The starting design is a 91-residue helical minibinder with no reliably predicted position on its target, a plasmid stabilization system protein from Planctomycetota.

Target: MDYKLIWSPDALTDIEAIGDYISRDSAFYAESTVLKIYESPQSLVNFPKQGRVIPEIGNQNIRELFVFQYRIIYEIKCDEIHILTVIHGKRLLERDQI

Starting binder: EDIKDEAKKMVKKMKKLLKKMLKDSKLSEEIQIKIEIAIQQLDLVLEAIYALDEIELDEEELKRTDENYQELMEEMIEFIKKIIKEVAEDQ

Predicted structure:
Amino acid sequence: MDYKLIWSPDALTDIEAIGDYISRDSAFYAESTVLKIYESPQSLVNFPKQGRVIPEIGNQNIRELFVFQYRIIYEIKCDEIHILTVIHGKRLLERDQI
Amino acid sequence: EDIKDEAKKMVKKMKKLLKKMLKDSKLSEEIQIKIEIAIQQLDLVLEAIYALDEIELDEEELKRTDENYQELMEEMIEFIKKIIKEVAEDQ
């Protein structure tokens, strides 16, 4: 099955905010971090179960992939992988973010 | 016997196998590109495993991570079976 990777607008906004935050200290680090977060989920197209199930959600199709100290929250929907949000690894995930 | 170490080893073995297939087999451009993409995706998988190494996990998180790596290894086995079949059919 060929999965299609889809970035939600919220997730793209999250990456942009992460980049802006890091840019206060280093424009180069901000750029490389944003790129890494954006590129990392591409492997989910072939390995959709690579990320961990999020226990507070309790849905086998809603999982998280770690990149640096960030959590990429995604959902497996039929033949699509939806990137829902990107949060810092220690933040609590709220239902309205998915 | 760490499940995370087994997953890392499996990724590395699959990469070696795919690279050997590129070198030893006369492949169509389409199949060659698929294998090259798969190698790149396996690099991303390995990087994600290493990223989790940098995070301190409690006992429940470790158990959840182990279960997930078992699922990932199953996915990787099915993935390599599909590639082997496509290469064989291309010959």

All structures and outcomes here are computed predictions, and none has been tested experimentally.

Does R64->Q + E71->M compromise binding relative to the starting design?

Prediction: Yes, it compromises it. Both substitutions remove a charge from the binder's third helix. The binder's placement stays uncertain, so contacts cannot explain the decline.

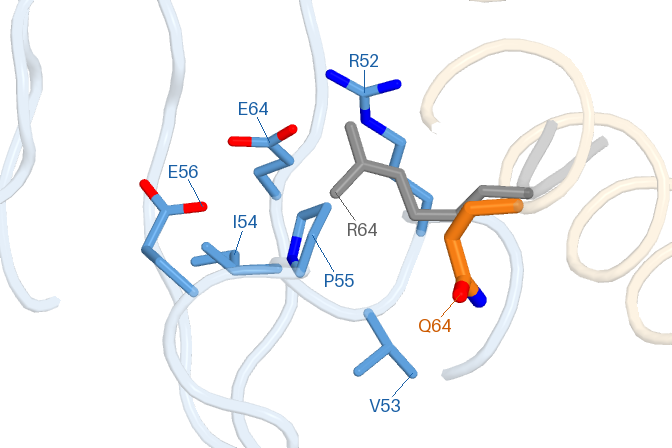
R64->Q near target R52, V53 and P55, with the old side chain gray, the new one orange and target residues blue. These views use one predicted model apiece and draw its polar contacts as dashes; the description keeps to bonds found in a majority of the models.

How would E61->M + E71->R change the binder's engagement with the target?

Prediction: It weakens engagement. The third helix loses one negative charge and has another reversed, again with no dependable interface to interpret. The starting design stays.

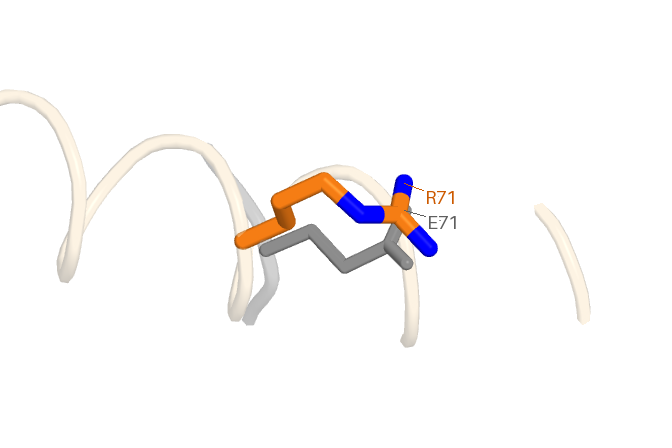
E71->R, with the old binder overlaid on the new pose and no target residue close enough to draw.

I need a binder at least as good as the starting design. Does Q41->N clear that bar?

Prediction: Yes, and far surpasses it. With this second-helix amide one carbon shorter, the binder takes a defined position, its N41 resting against target S43 and hydrogen bonding to target N46. The shorter reach may suit this polar stretch of target helix. The substitution is kept.

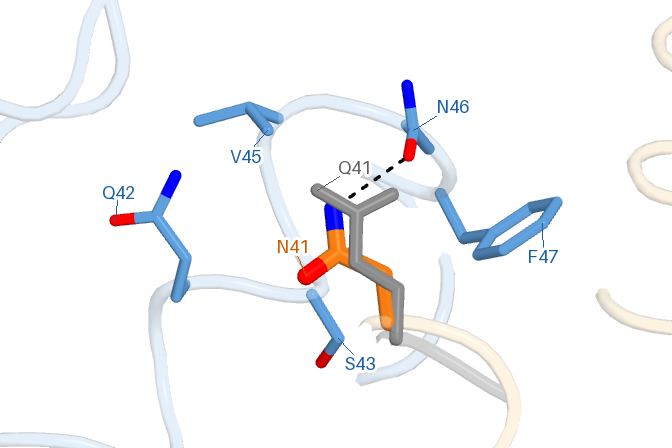
Q41->N beside target S43, N46 and F47.

Is binding worse or better with L72->Q?

Prediction: Much worse. In the best design so far, third-helix L72 lies against target Q50; with glutamine, the binder no longer docks convincingly. Leucine's nonpolar bulk may support both the interface and the binder's own helix packing.

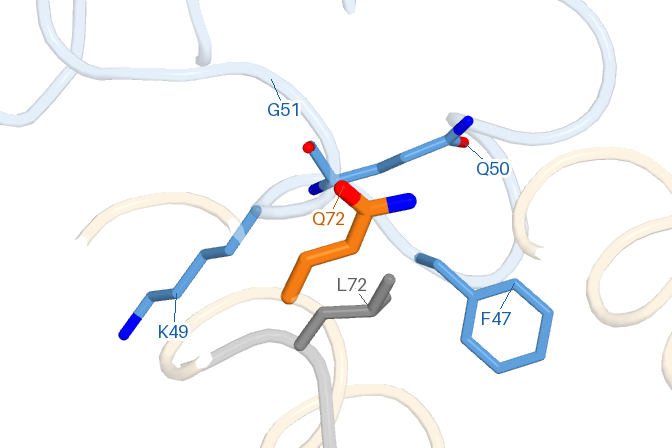
L72->Q overlaid on the earlier pose, near target F47 and Q50.

Would you expect A48->N + L57->E to push affinity up or down?

Prediction: Up. Second-helix A48 only grazes the target, whereas N48 meets target L65 and hydrogen bonds to the backbone of target F66. In the binder's loop, E57 turns leucine's faint contact with target R52 into a salt bridge. Either new polar pairing could account for the gain, and both are carried forward.

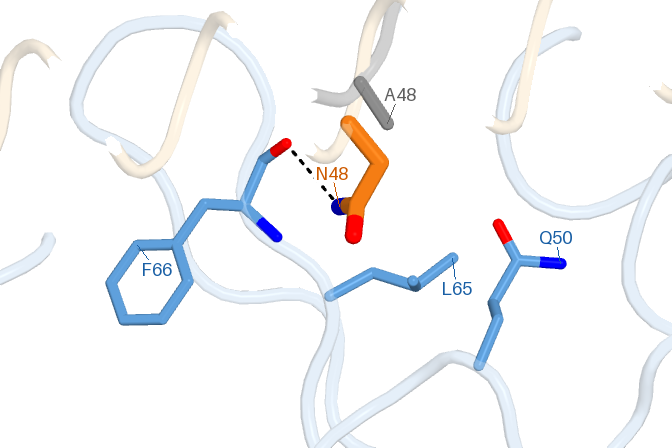
A48->N beside target Q50, L65 and F66.

True or false: compared with the best design so far, R64->F changes binding very little.

Prediction: False; binding deteriorates sharply. Third-helix R64, although close to the like charge of target R52, hydrogen bonds to the target's V53 backbone and touches its P55. Phenylalanine instead lies against target G51, R52 and F66, while binder E57 and T65 lose their polar links to R52. The rigid ring appears to force a poorer arrangement.

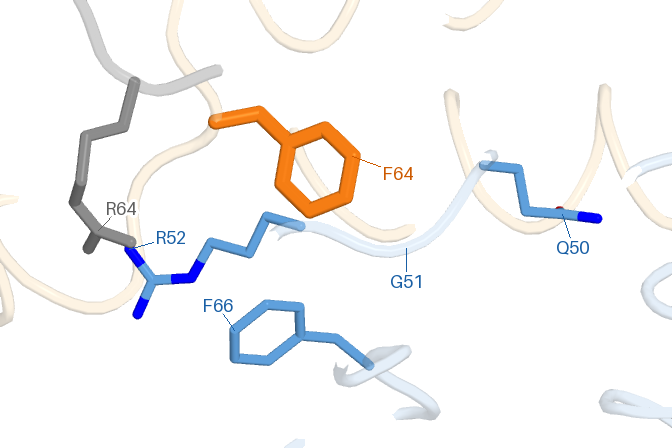
R64->F near target G51, R52 and F66, with the old binder overlaid on the new pose.

Does R64->D + E75->Y compromise binding relative to the best design so far?

Prediction: Yes, severely. The binder's placement becomes uncertain. Besides R64's contacts, it gives up those of third-helix E75, which lies along target F47, P48 and K49 and hydrogen bonds to the K49 backbone. Aspartate might seem a good partner for target R52, but its effect cannot be separated from the tyrosine's.

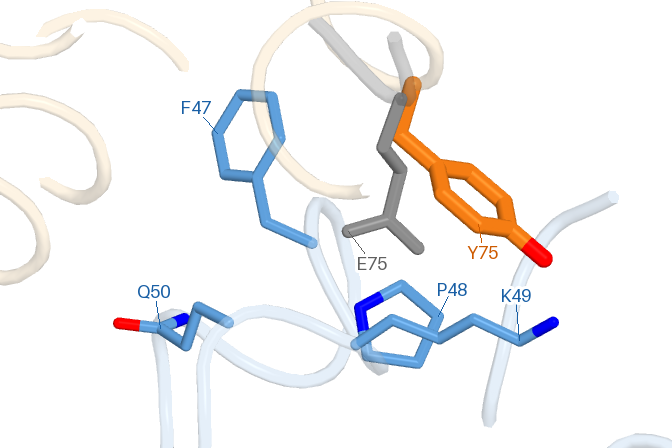
E75->Y beside target F47, P48 and K49.

How would L42->K + N68->T change engagement with the target?

Prediction: It weakens engagement greatly. Second-helix position 42 still touches target F47, but now brings a charge toward that nonpolar ring. On the third helix, threonine sits against target Q50, G51 and R52 without asparagine's hydrogen bonds to the target backbone. The lysine is a plausible cause, though this pair cannot establish that.

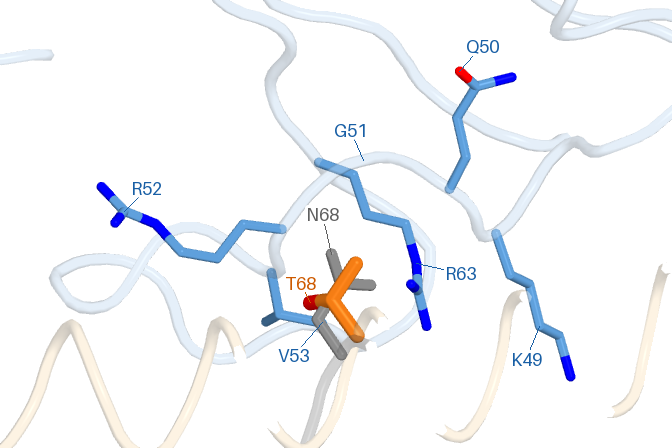
N68->T near target Q50, G51 and R52.

I need to at least match the best design so far. Does N68->A manage that?

Prediction: Yes, and surpasses it. Alanine gives up hydrogen bonds to the backbone of target K49 and G51 but stays against target R52, which gains a salt bridge with binder E61. A small side chain may leave that arginine room to pair favorably. A68 is kept.

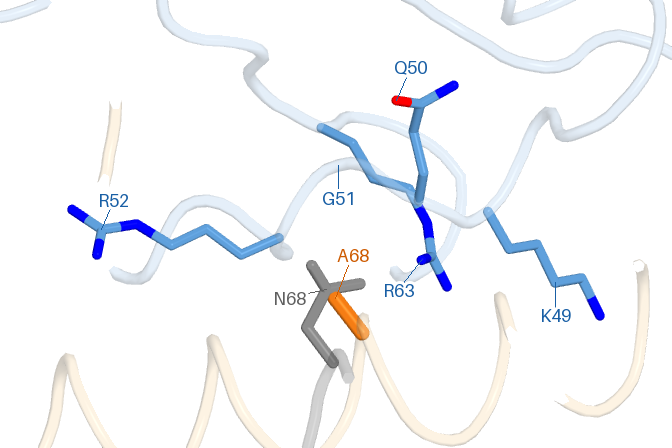
N68->A near target K49, G51 and R52.

Is binding worse or better with N48->F?

Prediction: Worse. Binder N48 at this stage hydrogen bonds to target S40 and touches target L65. Phenylalanine spreads across target S40, L65, F66 and V67 but cannot make that bond, suggesting that a polar match matters more here than added surface.

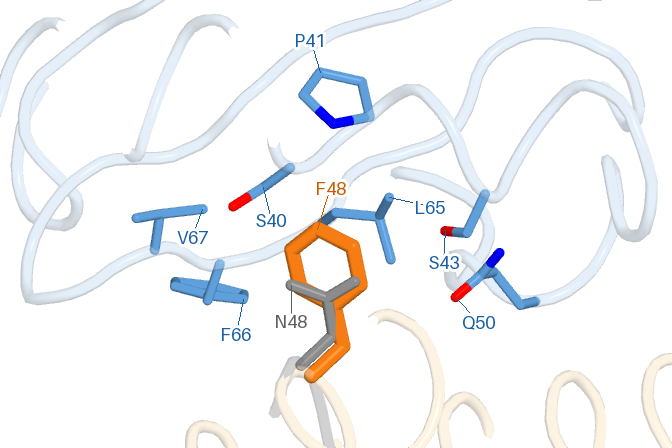
N48->F among target S40, L65, F66 and V67.

In your view, does V45->T + K82->E push affinity up or down?

Prediction: Up. Second-helix V45 leans on target F47, while threonine, similar in size but bearing a hydroxyl, hydrogen bonds to target Q50. Binder N48 also gains a bond to target S43. Third-helix K82 only brushes target M1 and D2, and E82 has no lasting contact. Threonine offers the more visible explanation, but neither substitution is tested alone. Both are kept.

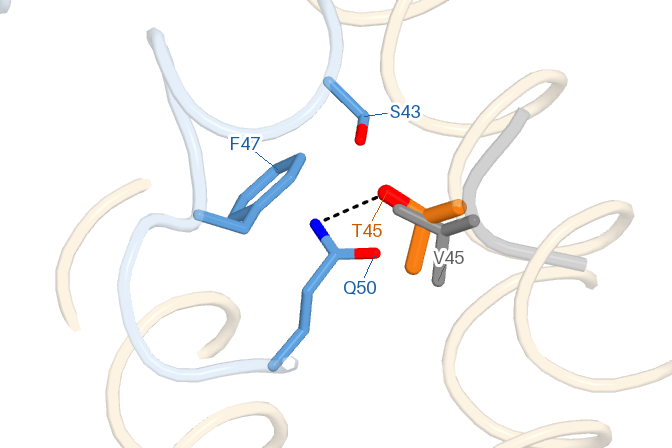
V45->T beside target S43, F47 and Q50.

True or false: I55->F + E75->R makes little difference to binding.

Prediction: False; binding deteriorates. In the binder's loop, F55 keeps the contact with target F66 and extends to target Q69 and G89. R75 still touches target F47, but leaves P48 and K49 and bonds to the target's N46 backbone instead. Losing glutamate's fit along that loop may outweigh the added contacts, although either substitution could be responsible.

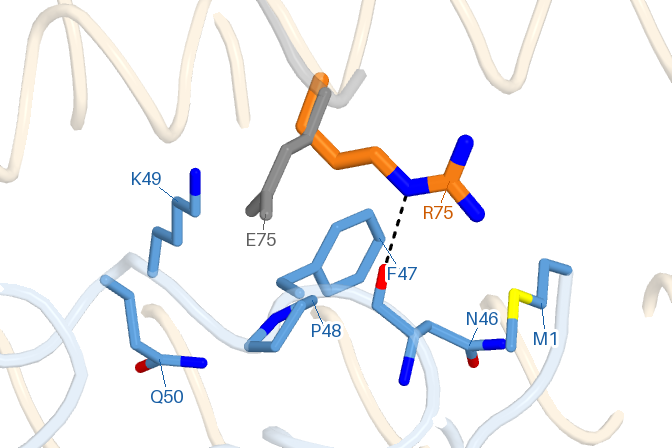
E75->R near target N46, F47, P48 and K49.

Does R64->A compromise binding relative to the best design so far?

Prediction: No, it's an improvement. Alanine forfeits the bond to target V53 but touches target R52 without setting a positive charge beside it, and binder E60 takes up contact with target P55. Since phenylalanine also removes the charge and fares badly, the benefit probably depends on small size too. A64 is carried forward.

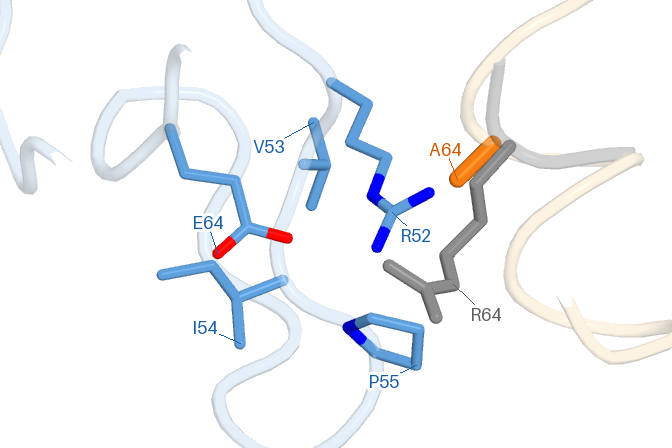
R64->A beside target R52, V53 and P55.

How would F79->E change the binder's engagement?

Prediction: It weakens engagement greatly. Third-helix F79 hardly reaches target N46, and glutamate actually adds a hydrogen bond there. However, first-helix M14 loses contact with target F47. The phenylalanine may help hold the binder's helices together, a role for which a charged side chain is poorly suited.

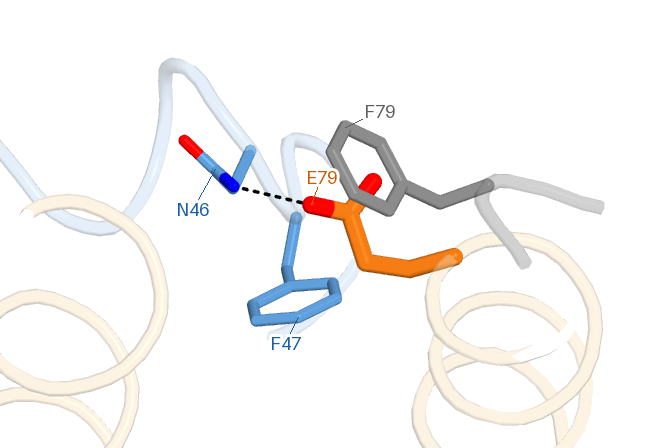
F79->E near target N46 and F47.

I want nothing weaker than the best design so far. Does E60->K clear that bar?

Prediction: Yes, it roughly matches it. Either side chain at this third-helix position rests on target P55, so the contact seems indifferent to the sign of the charge. With no clear gain, E60 stays.

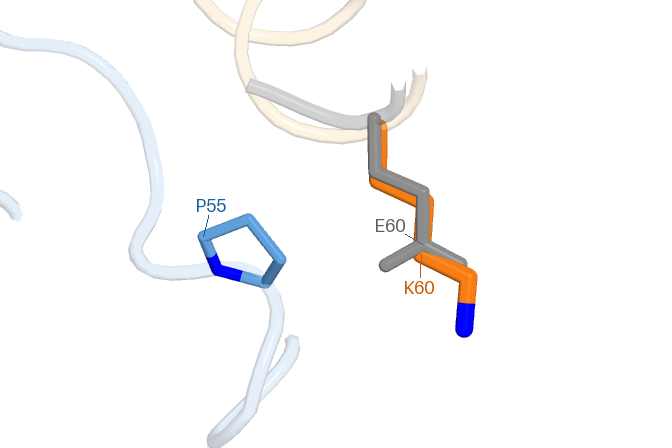
E60->K beside target P55.

Is binding worse or better with L52->V?

Prediction: Neither; it is about the same. The smaller nonpolar side chain preserves this second-helix contact with target F66. New contacts elsewhere, including a salt bridge from binder E47 to target K36, bring no evident benefit, and L52 stays.

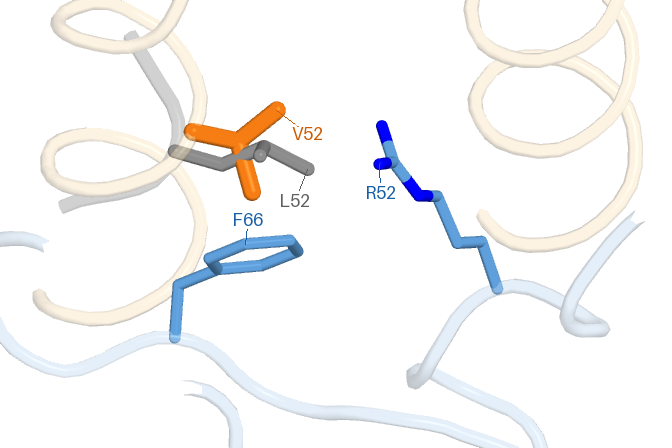
L52->V near target R52 and F66.

Would you say E60->K + F79->E moves affinity up or down?

Prediction: Down, by a wide margin. In place of a defined complex, with binder E60 on target P55 and binder F79 near target N46, there is no trustworthy placement. The single substitutions point to F79->E as the likely cause.

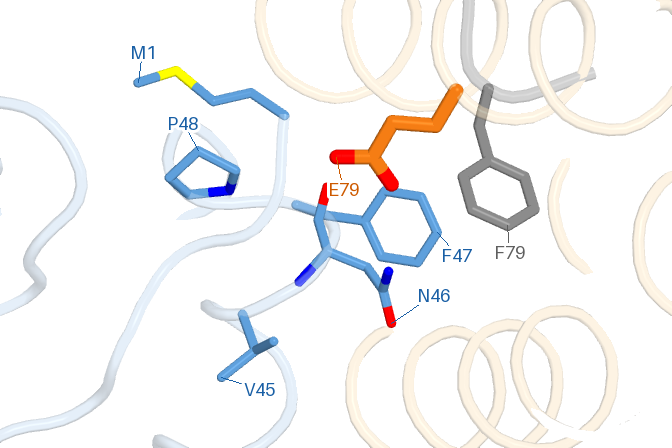
F79->E overlaid on the earlier pose, near target N46 and F47.

True or false: L42->K alone changes binding very little.

Prediction: False; binding deteriorates badly. Leucine offers target F47 a nonpolar surface, and with lysine the binder finds no settled position. Burying a charge there is probably costly, which could also explain the result for L42->K + N68->T.

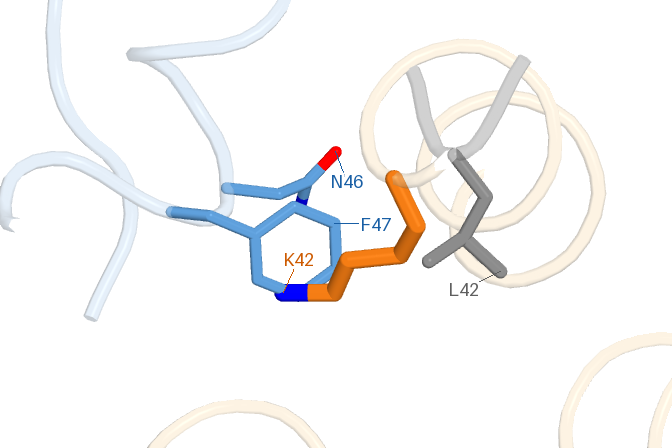
L42->K overlaid on the earlier pose, near target N46 and F47.

Does E57->F compromise binding relative to the best design so far?

Prediction: Yes, it compromises it. Phenylalanine lies against target R52 and F66 but sacrifices the salt bridge to R52, and binder N48 slips off target L65. Charge pairing appears more valuable here than nonpolar bulk.

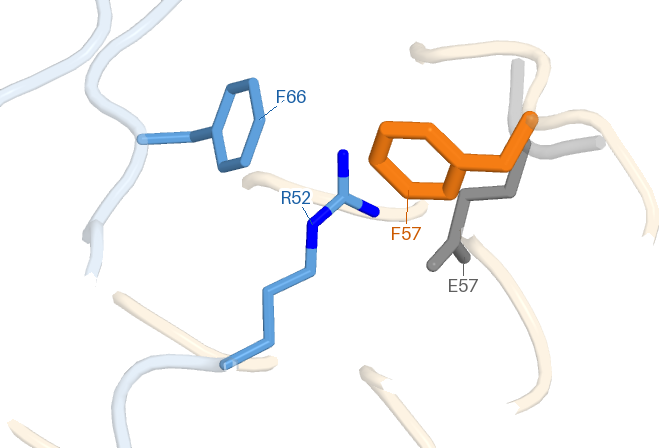
E57->F beside target R52 and F66.

The best design overall carries Q41->N + V45->T + A48->N + L57->E + R64->A + N68->A + K82->E. It is predicted to bind far better than the starting design, with a confidently modelled interface.

Final binder: EDIKDEAKKMVKKMKKLLKKMLKDSKLSEEIQIKIEIAIQNLDLTLENIYALDEIEEDEEELKATDEAYQELMEEMIEFIKEIIKEVAEDQ

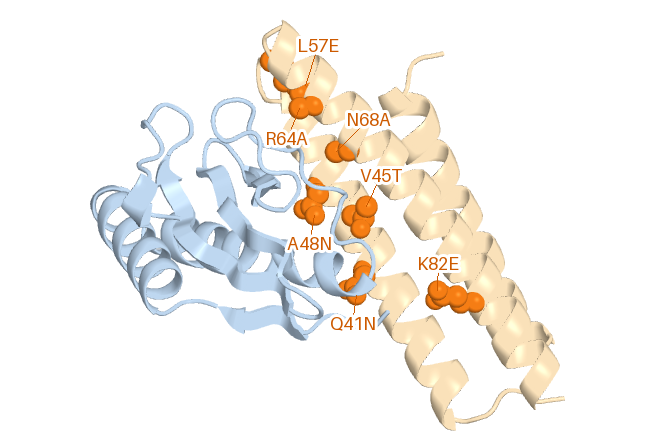
The final complex, with the target pale blue, the binder pale orange and side chains that differ from the start as orange spheres.

What does this target want from a binder?

The predictions favor surrounding target R52 with acidic partners and space: binder E57 and E61 form salt bridges, T65 adds a hydrogen bond, and positions 64 and 68 do best as alanine. Along the second helix they favor compact polar side chains, with N41, T45 and N48 together hydrogen bonding to target S40, S43, N46 and Q50.

They also favor nonpolar cover for the target's exposed rings, from binder M14, L42, L72 and M76 around F47, and from L52 and I55 on F66. Binder E75 fits the target loop at K49, and binder F79 seems important despite little direct contact. Position 52 tolerates valine, and position 60 lysine.

The predictions argue against lysine at 42, glutamine at 72, glutamate at 79, and phenylalanine at 48, 57 or 64, where the ring finds new contacts at the expense of hydrogen bonds or salt bridges.